# A helical minibinder for a Bacillales Mutator family transposase

An early helical tryptophan stood out in the binding site on this target, a Mutator family transposase from Bacillales (possibly a single domain of it). The site ran from this ring across hydrophobic side chains to a stretch rich in glutamates. The binder was an 80-residue design with two helices.

Target sequence: MSKRSIPNVDWANQLESVIRQFVKEKLELIMREEMKNFLEIEQAGTPNMRNGYYQRNLDTQYGRIEGLLVPRDRNGEFQTQLFAPYQRHTGWLEEAIIRMYQSGMSTREIGKFIERILGSTYSPATISRITES

Starting binder: HLSEEEKEKIRQAIRAAQAIFLREENAEEDRLLDRIERQMKTASGAQRRIIRRNYNRVERMNAALNRSGRRKFARVIAAQ

Modelled complex:
């Protein structure tokens, strides 16, 4: 079986990789501040303290973030509030398709663009379903 | 290989992704800041100083992260 070259997918992979790395870095920094504020204010006067990190994966609209370092406290009472928005499953490509449609491109034009640029085939029906939302 | 018209459509797709990204990330940062600010309503005098310090630090960190993110997107767009 021959392997297919996907010459135009590189920009999409580059974009998602950059976004995932940035989101991982940002979430880890903000969670450390969230933990600090939790211990200093909500847990003031208790013996609770930091207890290292655990790792988890987080599925996002930009792909899966692996090895996300989540701070722990000794009492196990800290729960970050940062993950909920990343549980949305509308992908960046679907949003871009919607915006191309809103700019006046037909579903056939969008489909040809996606095929040419990404090497992926989206049927006009699939694109129509995406643009209906 | 790609025409200038096709490159511009790619740039537009990246800008659409950036708009979604900035909207989502700013909302999360605002929620953390809102939680810290709400703590001020029940805080003791000593706690108020700590809360103000934490608020300001998160705000500065968020601004720096947003600038870094915008630069990363600009580099990806420029590479197209």
């Amino acid at each position: 079986m021959s392997k297919r070259s996907i010459p135009n997918v590189d920009w999409a992979n580059q974009l998602e990789s950059v976004i995932r790395q940035f989101v991982k870095e940002k979430l880890e920094l903000i969670m450390r501040e969230e933990m600090k504020n939790f211990l200093e204010i909500e847990q003031a006067g208790t013996p609770n303290m930091r207890n290292g990190y655990y790792q988890r994966n987080l599925d996002t609209q930009y792909g899966r973030i692996e090895g996300l370092l989540v701070p722990r406290d000794r009492n196990g009472e800290f729960q970050t509030q940062l993950f909920a928005p990343y549980q949305r499953h509308t992908g960046w490509l679907e949003e871009a398709i919607i915006r191309m449609y809103q700019s006046g491109m037909s579903t056939r034009e969008i489909g040809k663009f996606i095929e040419r640029i990404l090497g992926s085939t989206y049927s006009p029906a699939t694109i129509s379903r995406i643009t209906e939302s | 290989h790609l025409s200038e018209e096709e490159k511009e459509k790619i740039r537009q797709a990246i800008r659409a992704a950036q708009a979604i990204f900035l909207r989502e990330e700013n909302a999360e940062e605002d929620r953390l800041l809102d939680r810290i600010e709400r703590q001020m309503k029940t805080a003791s005098g000593a706690q108020r100083r700590i809360i103000r310090r934490n608020y300001n630090r998160v705000e500065r960190m968020n601004a720096a992260l947003n600038r870094s993110g915008r630069r990363k997107f600009a580099r990806v767009i420029a590479a197209q």

All structures and changes in binding described here came from computation, and none was measured. Each candidate was made from, and compared with, the best design so far, called the parent. Edits came in pairs, so their separate effects could only be inferred. Residues belong to the binder unless marked as the target's.

## The hydrophobic face and its polar flanks

The first candidate was A16D+V58R. A16 on helix 1 had rested against target R99, and V58 on helix 2 against target E33. The pair was predicted to weaken binding. D16 formed a salt bridge with target R99, while R58 only lay against target E33. Both charges looked complementary, but I14 lost target L15, so a shift in the fit may have outweighed them.

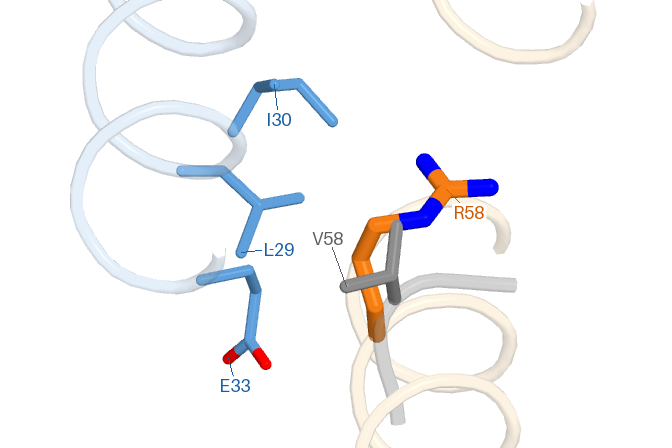
V58R near target L29, I30 and E33, with the old binder overlaid on the new pose, the old side chain gray, the new one orange and target residues blue. Throughout, dashed lines are the polar contacts of just the one model drawn; the text goes by what most predictions agree on, which may be fewer bonds.

In I10V+Q39M, the original isoleucine had sat among target W11, F113 and I117, and the glutamine had hydrogen-bonded to target N37 and E42 while touching I41. This was a far poorer predicted binder, with no reliable placement on the target. Trimming a hydrophobic contact at one end while removing hydrogen bonds at the other may have loosened both.

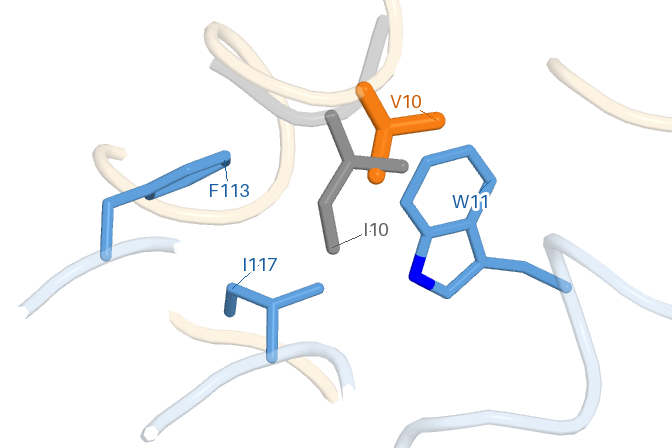
I10V overlaid on the parent's pose, beside target W11, F113 and I117.

F21Y+R35K changed a ring nestled among target I19, F22, V23 and Y62, and an arginine that paired with target E34 and touched Q81. The modelled interaction became much weaker. Y21 lost target V23, and K35 paired with target E42 instead. The added hydroxyl may have suited the largely nonpolar pocket poorly, though the moved salt bridge could also have mattered.

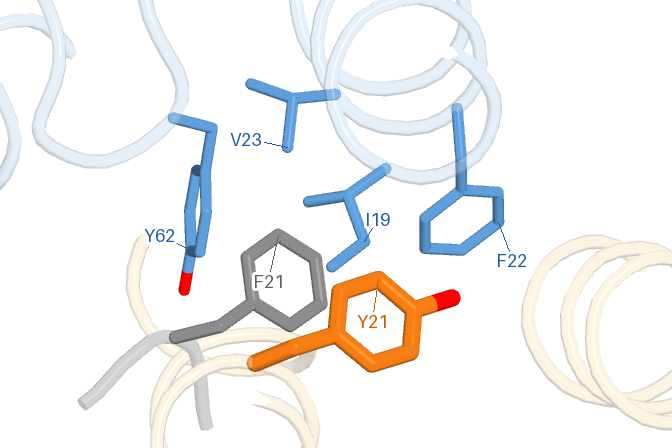
F21Y among target I19, F22, V23 and Y62.

Next came E6Y+N62I. E6 had made a salt bridge with target R116, and N62 had only grazed target I30. The edits were expected to reduce affinity sharply. Y6 lay against target F113 and R116, and I62 against target I30, but the salt bridge was gone. L2, I10 and I14 each lost a hydrophobic partner too, suggesting that new packing came at the expense of old.

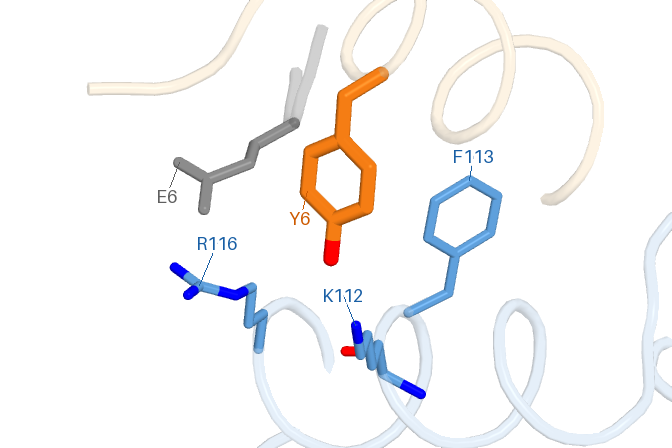
E6Y with target K112, F113 and R116, the old binder overlaid on the new pose.

A13I+G69K enlarged two small residues that had brushed target W11 and F22, respectively. The candidate was inferior by the score. K69 reached target F22, but I13 found no stable partner, and L2, I10 and I14 lost contacts. The extra bulk may have displaced the start of helix 1.

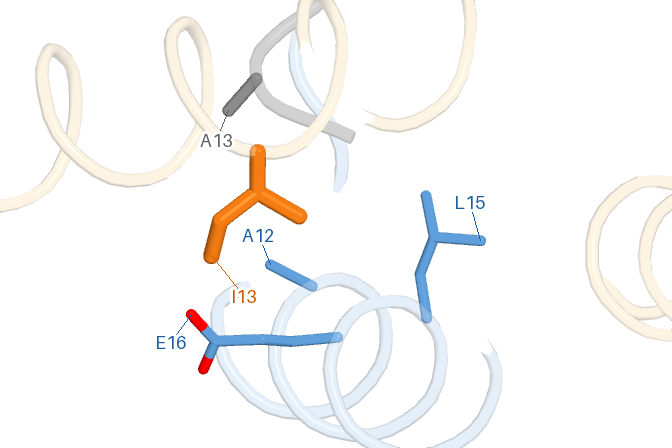
A13I with target A12, L15 and E16, the old binder overlaid on the new pose.

Q39F+Q47F replaced two glutamines with aromatic rings. Q39 had bonded to target N37 and E42 and leaned on I41, whereas Q47 had scarcely reached target I41 and A44. Predicted binding weakened greatly, and the complex could not be modelled with confidence. Lost hydrogen bonds or crowding on this mostly polar surface were plausible causes.

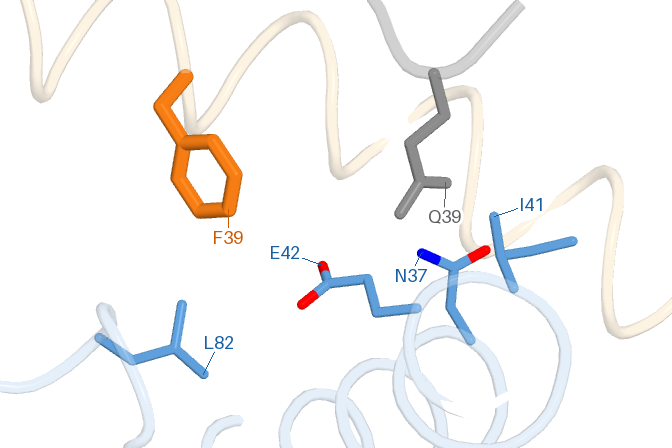
Q39F overlaid on the parent's pose, near target N37, I41, E42 and L82.

E25R+E28Y altered the middle of helix 1, where E25 had paired with target K26 and hydrogen-bonded to target Y86, and E28 had touched target P85. The result was far inferior by the score, and no dependable bound arrangement emerged. Arginine would have put a positive charge near the target lysine, a likely penalty, although the tyrosine may have contributed.

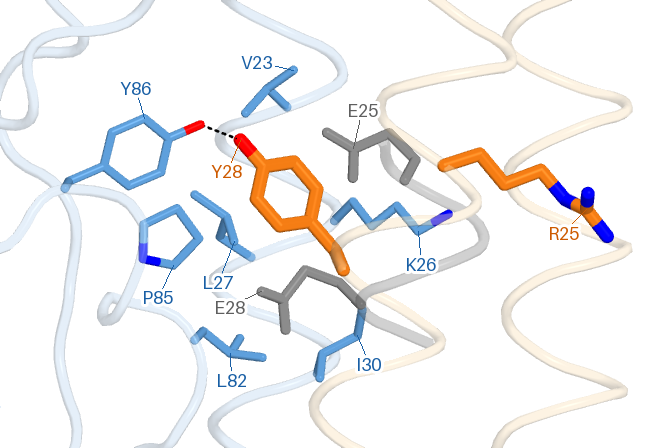
E28Y and E25R with target residues including K26, P85 and Y86.

## The central pocket and the interface edges

F21L+Q80V changed the phenylalanine held by target I19, F22, V23 and Y62, along with the terminal glutamine, which had skimmed target W11 and Q14. The pair was predicted to strengthen binding, and this candidate became the parent. L21 kept all its pocket partners but target V23, and V80 settled against target W11. A13, I14 and I20 gained target M105, F113 and W92, respectively, while L2 and E6 lost their contacts. A smaller, still nonpolar pocket residue may have let helix 1 seat better, and valine may have helped cover the tryptophan.

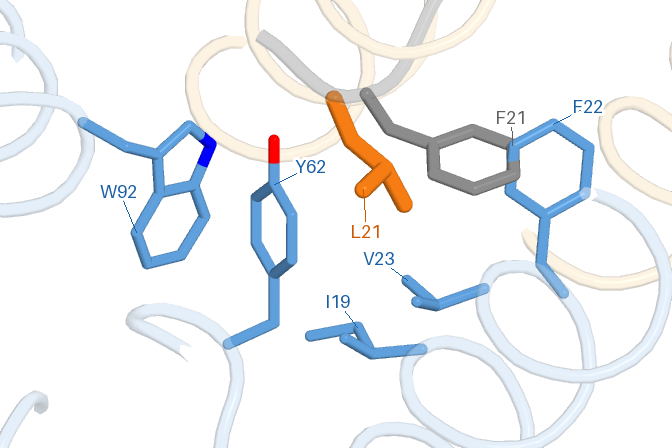
F21L among target I19, F22, V23, Y62 and W92.

A16E+E29V was made on this new parent, in which A16 touched target R99 and E29 made only glancing contact with target K26 and I30. It was a better predicted binder, and both edits were carried forward. E16 kept the packing against target R99 and added a salt bridge, while V29 met target I30. Each suited its neighbor chemically. Aspartate at 16 had also made that bridge in a poorer candidate, so the bridge alone did not guarantee a gain.

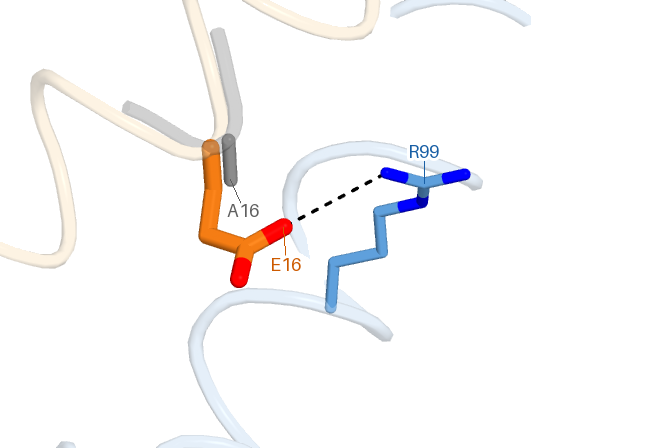
A16E beside target R99.

Q39S+I50T shortened two side chains. Q39 had hydrogen-bonded to target N37 and touched I41, and I50 had lain across target E40 and I41. Predicted binding was about the same, and the parent was kept. S39 hardly reached the target, T50 retained only target E40, and R53 lost its salt bridge to that glutamate. These outer contacts seemed dispensable here, so lost hydrogen bonds at 39 probably did not fully explain the methionine and phenylalanine candidates.

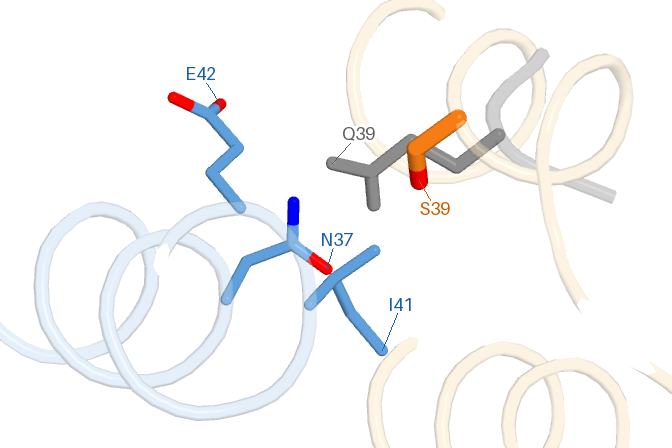
Q39S near target N37, I41 and E42.

## The hydrophobic face around target L15 and F22

Before I14M+V29L, I14 had contacted target W11, L15 and F113, and V29 had contacted target I30. Expected affinity fell steeply. M14 lost target F113, as did A13, while L29 stayed on target I30. The K9 salt bridge to target E109 and the I20 contact with target A96 also disappeared. The longer side chains may have disturbed the seating of helix 1, despite remaining hydrophobic.

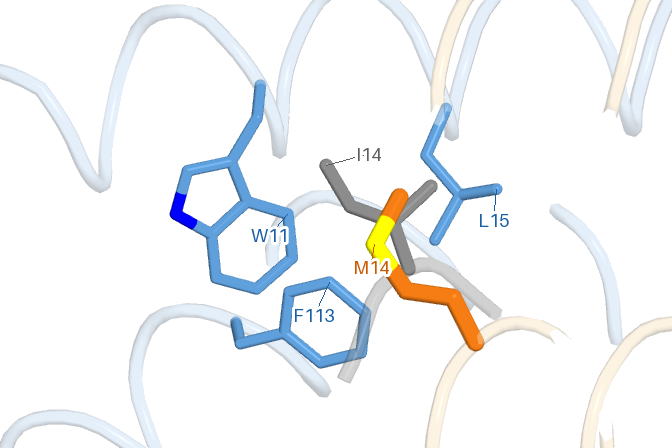
I14M with target W11, L15 and F113.

G69V+V76Y added bulk to helix 2, where G69 had just reached target F22 and V76 had rested on target W11, Q14 and L15. The modelled interaction got weaker. V69 packed against target F22, and Y76 hydrogen-bonded to target Q14 and touched L15 and V18. However, position 76 left target W11 and F73 lost target V18, so the larger residues may have displaced more useful packing.

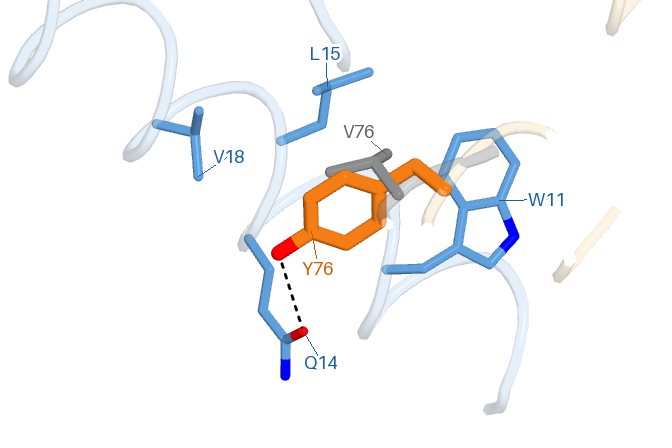
V76Y beside target W11, Q14, L15 and V18.

I20P+L21V edited neighbors: I20 had spanned target W92, E95, A96 and R99, and L21 had occupied the pocket of target I19, F22 and Y62. This made a poorer predicted binder. V21 kept the same partners, but P20 held no lasting contact. Proline, which lacks the backbone NH needed within a helix, was the likelier cause.

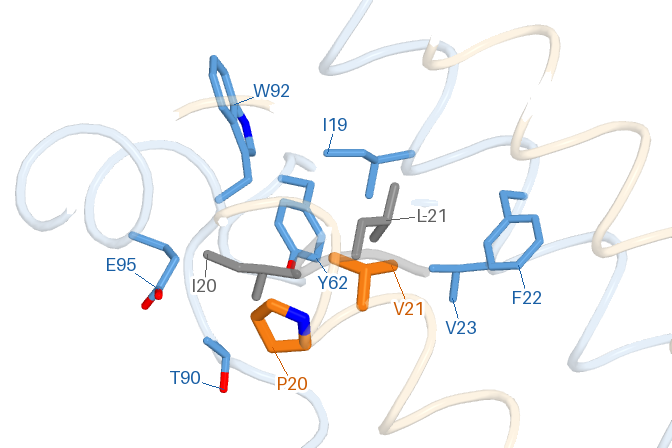
L21V and I20P with target residues including I19, F22, Y62, W92 and E95.

For L65V+F73W, the parent's leucine had lain along target E25, K26 and L29, and its phenylalanine along target L15, V18 and I19. The edits were expected to reduce affinity. V65 touched target F22 and K26, W73 lost target V18, and several helix 1 contacts vanished. Shrinking one side chain while enlarging another may have tilted the binder.

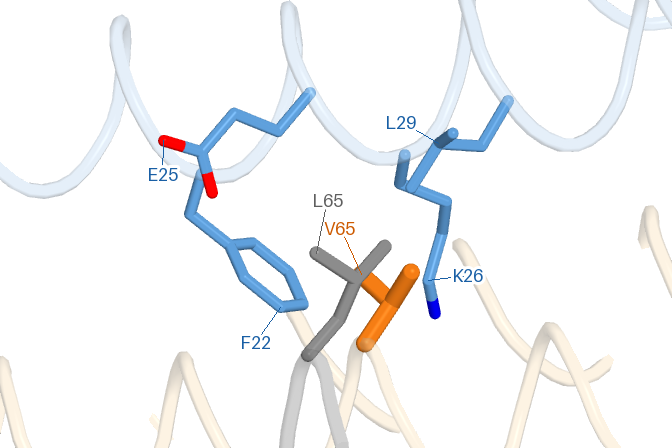
L65V near target F22, E25, K26 and L29.

I10Y+N66Q replaced an isoleucine that touched target W11 and an asparagine that hydrogen-bonded to target K26. By the score, the candidate was inferior. Y10 added contacts with target M105 and F113, but Q66 only brushed target F22 and K26, and N26 also lost its bond to that lysine. The polar network there may have been worth more than the added aromatic packing.

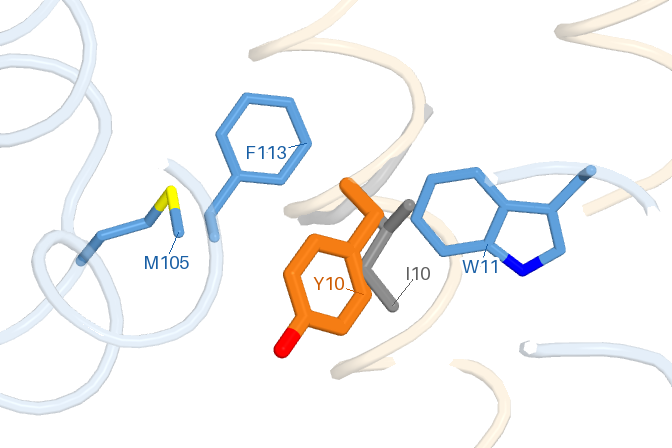
I10Y among target W11, M105 and F113.

## The methionine patch and the polar rim

A13M+E16I changed an alanine facing target M100, M105 and F113, and the glutamate paired with target R99. Expected affinity was essentially unchanged, so the parent stayed. M13 additionally reached target I110, and I16 lay against target R99 and M100. Extra hydrophobic contact may have offset the lost salt bridge.

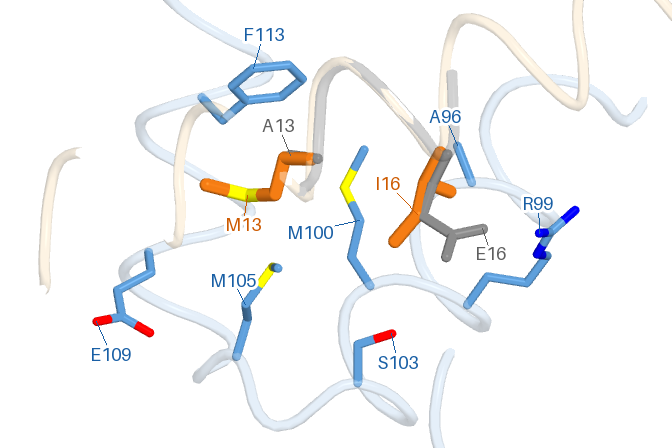
A13M and E16I with target residues including R99, M100, M105 and F113.

In I14T+E24Q, the isoleucine had touched target W11, L15 and F113, and the glutamate had sat near the like charge of target E95. The candidate was about level by the score and was not adopted. T14 kept only target L15, while Q24 hydrogen-bonded to target Q61 and Y62 and touched W92. Those gains and the relief of repulsion may have balanced the lost packing. Losing target F113 at position 14 was therefore unlikely to explain the earlier methionine result by itself.

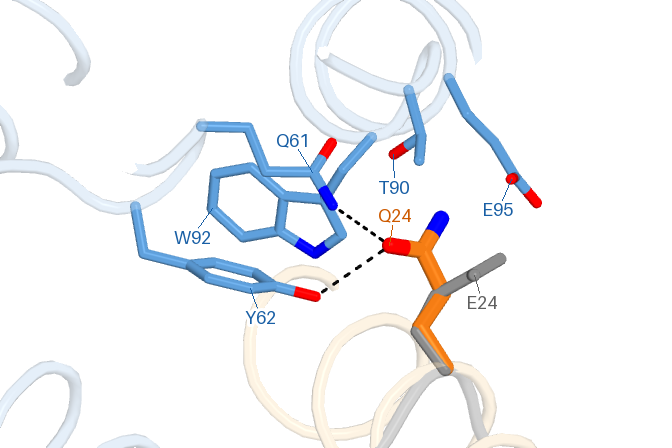
E24Q among target Q61, Y62, T90, W92 and E95.

I50L+A79S edited opposite ends of helix 2. I50 had contacted target E40 and I41, and A79 had been at the fringe of target W11 and Q14. The modelled interaction held about steady, and the parent remained. L50 kept only target E40, S79 stayed marginal, and Q47 and R53 lost their contacts with target I41 and E40, respectively. This again suggested a tolerant rim.

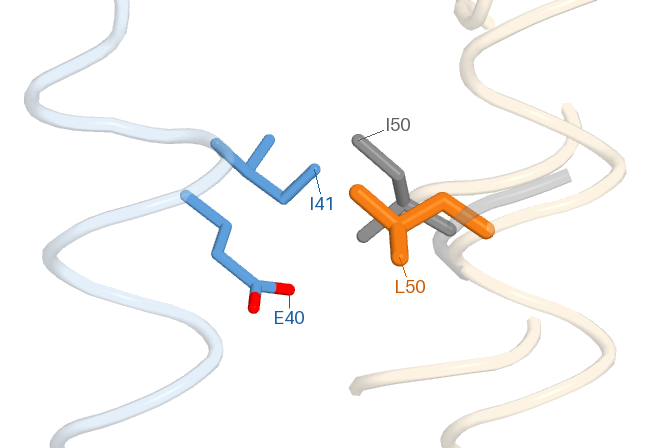
I50L beside target E40 and I41.

## The whole interface

The best design overall carried A16E+F21L+E29V+Q80V. It was a far better predicted binder than the start, with a confidently modelled interface.

Final binder: HLSEEEKEKIRQAIREAQAILLREENAEVDRLLDRIERQMKTASGAQRRIIRRNYNRVERMNAALNRSGRRKFARVIAAV

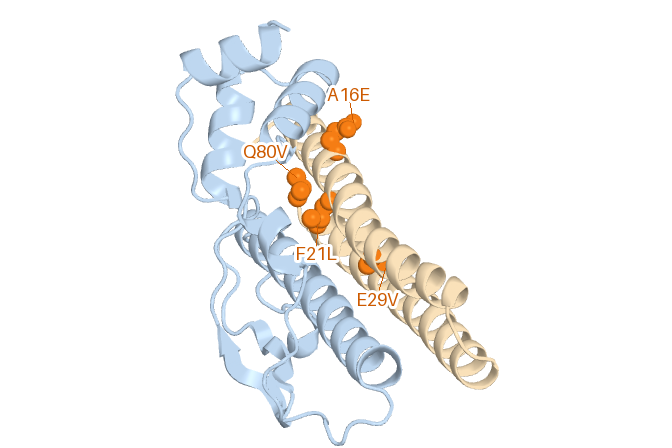
The final complex, with the target pale blue, the binder pale orange and side chains that differ from the start as orange spheres.

The predictions favored closely fitted hydrophobic side chains. I10, I14, V76 and V80 gathered around target W11, and F73 and L65 continued along the same target helix. On helix 1, I20 lay against target W92, leucine at 21 suited the pocket of target I19, F22 and Y62, and valine at 29 met target I30.

Around this core, the predictions favored matched polar partners: E16 for target R99, K9 for target E109, R35 for target E34, E25 for target Y62 and Y86, and asparagines at 26, 62 and 66 for target K26. There appeared to be latitude at 50 and 79, for serine at 39, and for a hydrophobic pair at 13 and 16.

With the caution that every edit had a partner, the predictions argued against proline at 20, tyrosine at 21, a positive charge at 25, large nonpolar residues at 39, and added bulk at 69, 73 or 76. Even the conservative I14M+V29L pair fared badly. New contacts were most promising when the existing core packing survived alongside them.